Researcher: The target is a YpoC-like domain-containing protein from Bacillaceae. The site is a mostly helical surface with adjoining loops, and the binder is a nanobody, numbered sequentially along its chain.

Target: MSRFHTDLFQAWKKKSPEIGLLFREKKYQQAVSPMQSNLKQFKQALALLNGTDESVLDVNTLKHKPINVVERMLYIEENLSQYHAFIQLQALYEELEKLYAKVAILEAYQE

Starting nanobody: QVQLQESGGGLVQPGGSLRLSCAASGTISSLRVAGWYRQAPGKERELVASILVEDYIYYAESVEGRFTISRDNVKNTLYLQMNSLKPEDTAMYYCRDYSSRSWGQGTQVTVSS

Modeller: Every structure here, and every gain, loss or lack of change, is a computed estimate rather than a measurement.

Researcher: Binder S50 hydrogen-bonds to target Y75, and binder R96 forms a salt bridge with target E78. Are S50->Q and R96->Y together favourable for binding?

Modeller: Strongly unfavourable, by prediction, with no reliable pose. Glutamine may crowd Y75, and tyrosine cannot supply the charge that paired with E78.

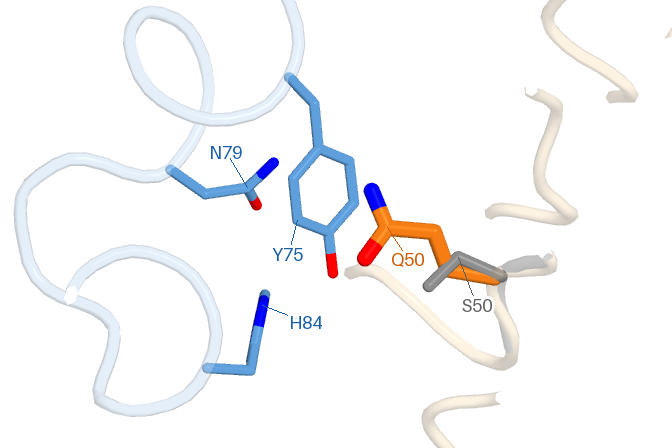
S50->Q near target Y75, N79 and H84, with the old side chain gray, the new one orange and target residues blue. Only one of the repeated predictions is pictured each time, with dashes for its possible hydrogen bonds; the description keeps to bonds found in a majority of the models.

Researcher: Binder Y58 rests against target H84, and S99 hydrogen-bonds to target E71. Would Y58->H with S99->Y destabilise the complex?

Modeller: No, it is predicted to be stabilised, and this design becomes the parent. H58 still meets H84, while Y99 trades the hydrogen bond for contact with target L74. Covering that leucine with a ring may help, though neither edit is isolated.

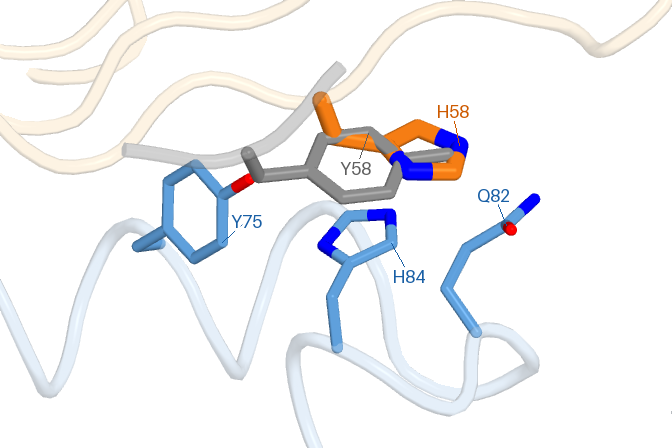
Y58->H near target Y75, Q82 and H84.

Researcher: With binder S50 bonded to target Y75 and H58 against H84, do S50->V and H58->N gain or lose affinity?

Modeller: They lose much predicted affinity, and placement becomes uncertain. Valine lacks serine's hydroxyl, and asparagine offers H84 no ring.

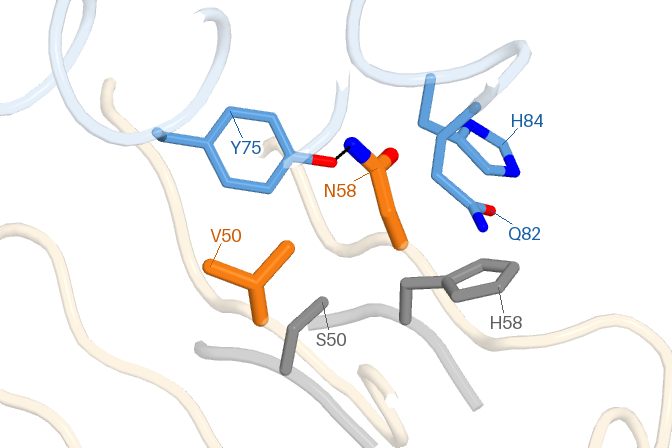
H58->N and S50->V near target Y75, Q82 and H84.

Researcher: Binder Y56 touches target Y75, H84 and Q88, hydrogen-bonding to H84's backbone, while Y98 lies against Y75 and E78. True or false: Y56->H with Y98->W binds less tightly than the parent.

Modeller: True, far less tightly in the model. W98 meets target E71, L74 and Y75 and hydrogen-bonds to E78, but the pose moves, H56 only grazes Q88, and binder R32 loses its salt bridge with E71. The larger ring may displace the binder.

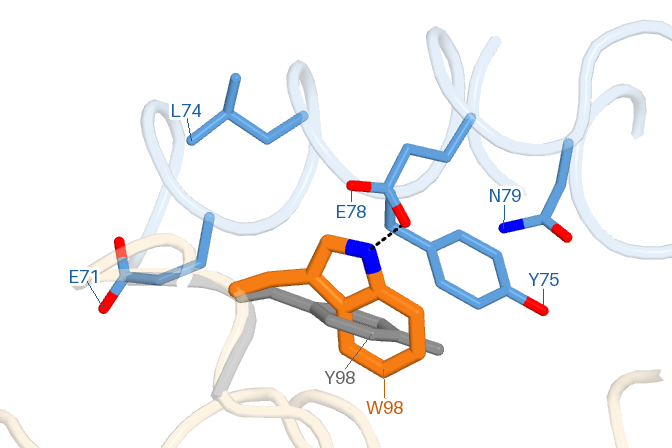
Y98->W near target E71, L74, Y75 and E78.

Researcher: Binder I51 just brushes target Y75, and Y98 meets Y75 and E78. Is I51->L with Y98->W favourable?

Modeller: It is predicted to be very unfavourable, without a dependable pose. Tryptophan is again a suspect, though it never appears alone.

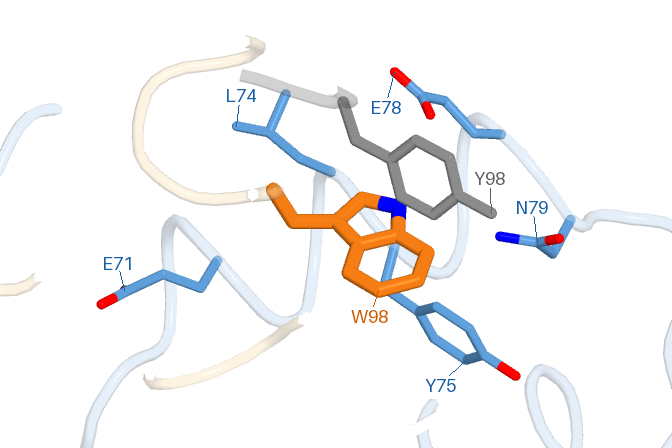
Y98->W near target L74, Y75, E78 and N79.

Researcher: Binder R32 pairs with target E71, and L52 contacts E71, R72, Y75 and Q88. Would R32->G with L52->R destabilise the complex?

Modeller: Yes, severely, the prediction says, and no clear docking emerges. Glycine removes a salt bridge, while the new arginine may be repelled by target R72.

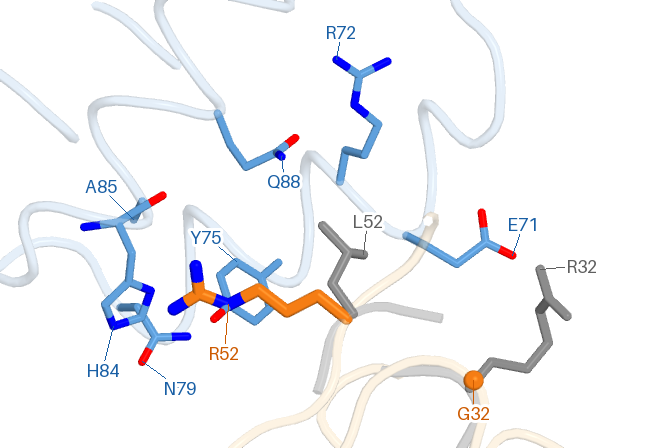
L52->R and R32->G near target E71, R72, Y75 and Q88.

Researcher: Binder V33 touches target E71, L74 and Y75, while I57 has no lasting contact. Do V33->I and I57->K gain or lose affinity?

Modeller: Computed affinity drops sharply, and the pose is unresolved. There may be no room for isoleucine's extra carbon, though the lysine could act indirectly.

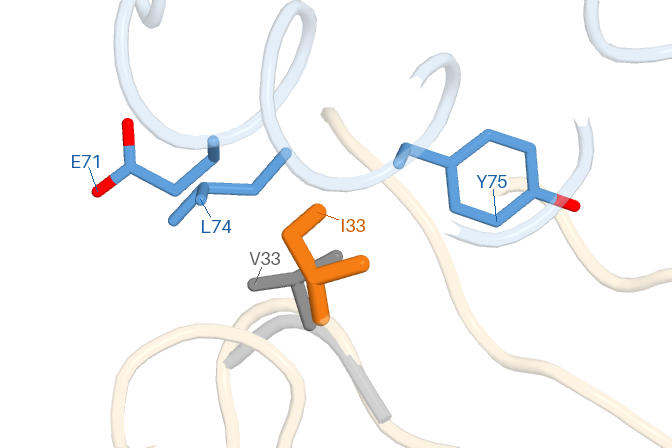
V33->I near target E71, L74 and Y75.

Researcher: Binder S50 bonds to target Y75, and Y99 covers L74. True or false: S50->N with Y99->S weakens binding.

Modeller: True, greatly, as modelled, with no trustworthy placement. Asparagine may be too large beside Y75, and serine probably leaves L74 uncovered.

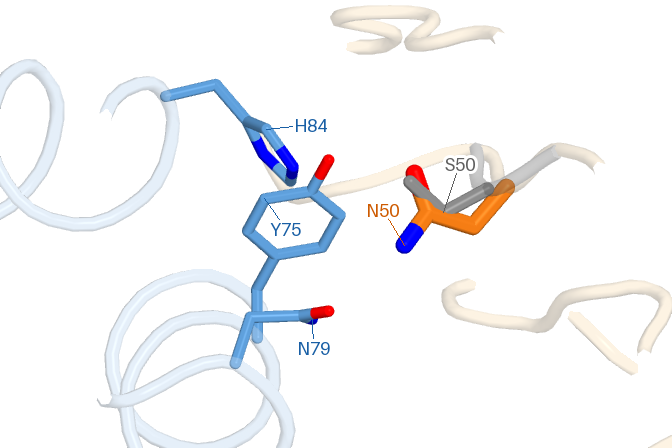
S50->N near target Y75, N79 and H84.

Researcher: Binder L52 meets target E71, R72, Y75 and Q88, and Y56 meets Y75, H84 and Q88. Is L52->I with Y56->M favourable?

Modeller: Favourable, by prediction, and this becomes the parent. I52 keeps E71, R72 and Y75, while M56 only skims R72 and Q88. Binder Y37 and Y98 gain hydrogen bonds to target N79, perhaps outweighing the loss of R32's salt bridge, S50's hydrogen bond and V33's contact with Y75.

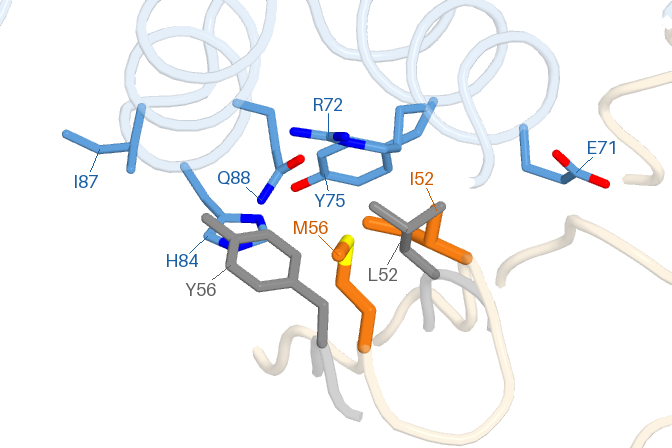
L52->I and Y56->M near target R72, Y75, H84 and Q88.

Researcher: Binder S50 now simply rests against target Y75, and Y99 against L74. Would S50->D with Y99->H destabilise the complex?

Modeller: Yes, a large destabilisation is expected, and the pose is uncertain. Burying aspartate's charge could be costly, and histidine is a more polar cover for L74.

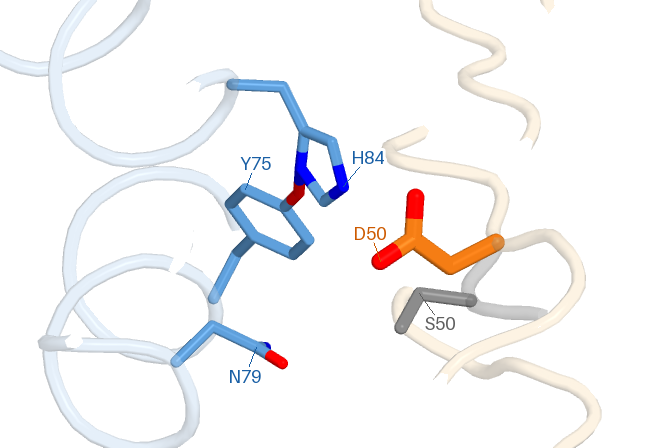
S50->D near target Y75, N79 and H84.

Researcher: Binder I52 spans target E71, R72 and Y75, and R96 pairs with E78. Do I52->A and R96->K gain or lose affinity?

Modeller: They lose heavily in predicted affinity. K96 keeps the salt bridge, but A52 reaches only Y75, and binder Y37 loses its bond to N79. Alanine probably underfills the space.

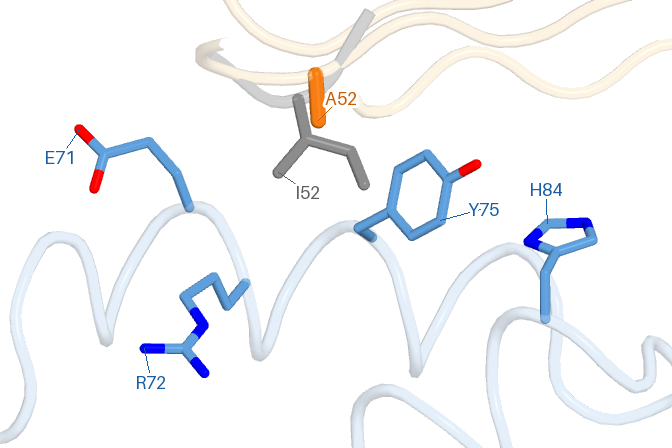
I52->A near target E71, R72 and Y75.

Researcher: Binder I52 has those same contacts, and Y98 touches target Y75 and E78 while bonding to N79. True or false: I52->F with Y98->T binds less tightly.

Modeller: True, by a wide computed margin, with no settled pose. Phenylalanine may be too bulky, and threonine too short to reach N79.

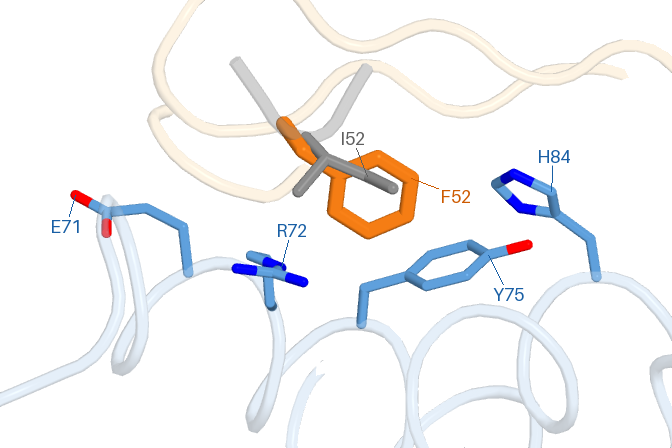
I52->F near target E71, R72 and Y75.

Researcher: Binder I52 lies against target E71, R72 and Y75, and Y99 against L74. Is I52->L with Y99->G favourable?

Modeller: Markedly unfavourable in the model, which cannot place it reliably. Leucine served in earlier parents, so losing the ring over L74 seems the likelier cause.

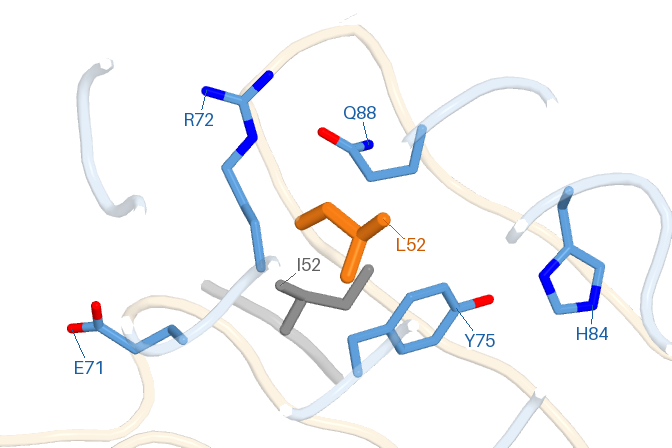
I52->L near target R72, Y75 and Q88.

Researcher: Binder R101 forms a salt bridge with target E77. Would R101->K destabilise the complex, together with I52->S at the E71, R72 and Y75 contact?

Modeller: Yes, substantially, by prediction. K101 pairs with both E77 and E78, and R32 regains E71, but S52 touches only Y75 and the bonds to N79 vanish. Added salt bridges apparently cannot compensate.

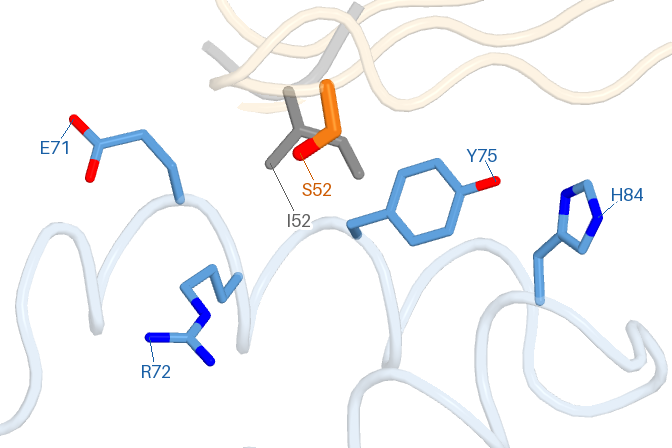
I52->S near target E71, R72 and Y75.

Researcher: Binder V53 touches target N68 and E71, next to I52 on E71, R72 and Y75. Do I52->T and V53->Q gain or lose affinity?

Modeller: Predicted affinity falls steeply, and no convincing pose remains. Both edits make hydrophobic contacts more polar, which may be the cost.

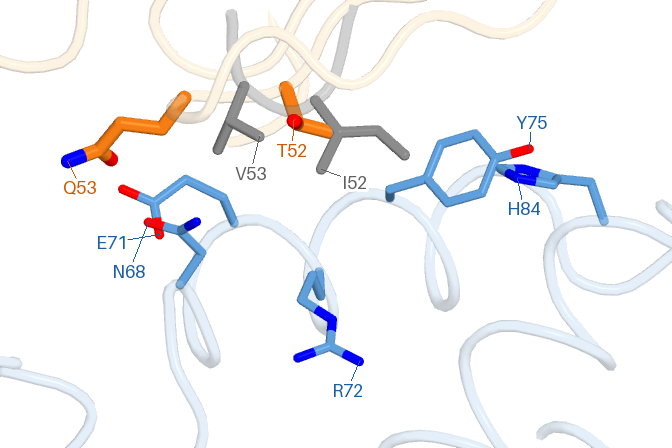
I52->T and V53->Q near target N68, E71, R72 and Y75.

Researcher: Binder S50 touches target Y75, and Y98 meets Y75, E78 and N79. True or false: S50->G with Y98->F weakens binding.

Modeller: True, the modelled binding is far weaker and its geometry unclear. Phenylalanine lacks the hydroxyl to bond with N79, and glycine may leave a gap.

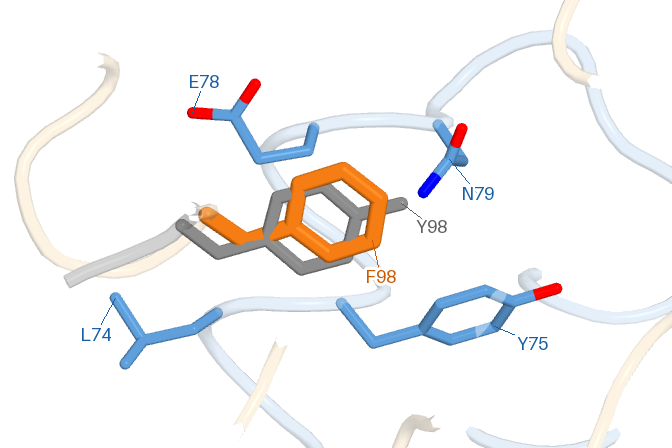
Y98->F near target Y75, E78 and N79.

Researcher: Binder I52 and V53 together cover target N68, E71, R72 and Y75. Is I52->L with V53->T favourable?

Modeller: It is computed to be strongly unfavourable. L52 contacts R72, Y75 and Q88 and makes a backbone hydrogen bond to N68, but T53 scarcely reaches I67 and N68. Binder Y98 loses N79 and Y99 loses L74, which may matter more.

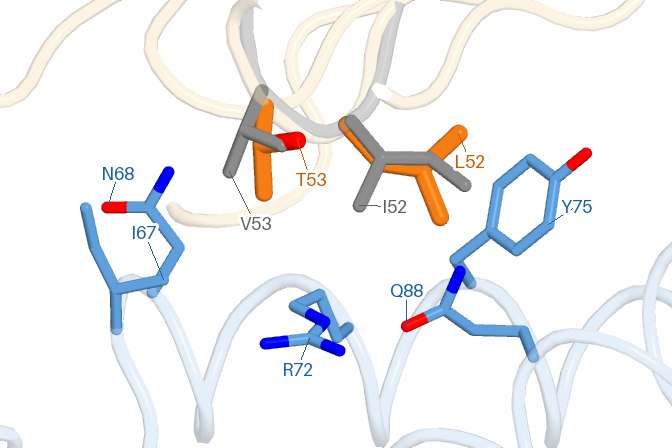
I52->L and V53->T near target I67, N68, R72 and Y75.

Researcher: Binder H58 meets target H84, and Y99 covers L74. Would restoring the starting residues, H58->Y and Y99->S, destabilise the complex?

Modeller: Yes, considerably, by prediction. Y58 keeps H84 and S99 bonds to E71, but the pose shifts and binder L47 leaves target Q82. This again suggests that covering L74 is worth more than bonding to E71.

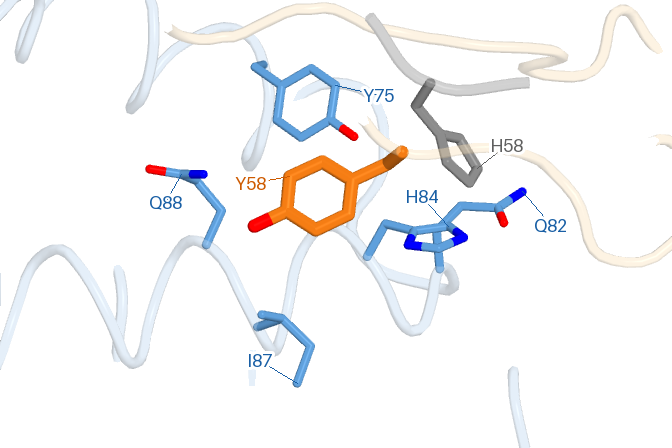
H58->Y near target Q82, H84 and Q88.

Researcher: Which design is best overall?

Modeller: The one carrying L52->I, Y56->M, Y58->H and S99->Y. Its predicted binding is far better than the start's, with moderate confidence in the interface.

Final nanobody: QVQLQESGGGLVQPGGSLRLSCAASGTISSLRVAGWYRQAPGKERELVASIIVEDMIHYAESVEGRFTISRDNVKNTLYLQMNSLKPEDTAMYYCRDYYSRSWGQGTQVTVSS

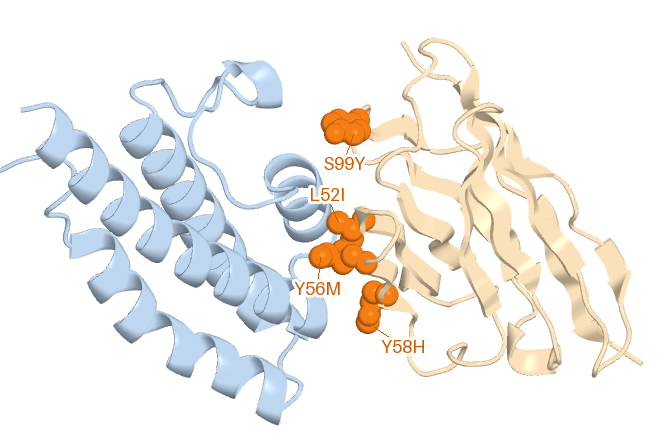
The final complex, with the target pale blue, the binder pale orange and changed side chains as orange spheres.

Researcher: What does this target want from a binder?

Modeller: The predictions favour aliphatic side chains at binder 33, 52 and 53, chiefly isoleucine at 52 against target E71, R72 and Y75, with a small serine at 50 beside Y75. They favour tyrosines at 37 and 98 bonding to target N79, tyrosine at 99 over L74, and histidine at 58 against H84. Positive charges at 96 and 101 complement target E78 and E77.

They argue against replacing S50 or Y98, removing the ring at 99, and putting small, polar, charged or aromatic residues at 52. Because the edits come in pairs, each single-position preference remains an inference.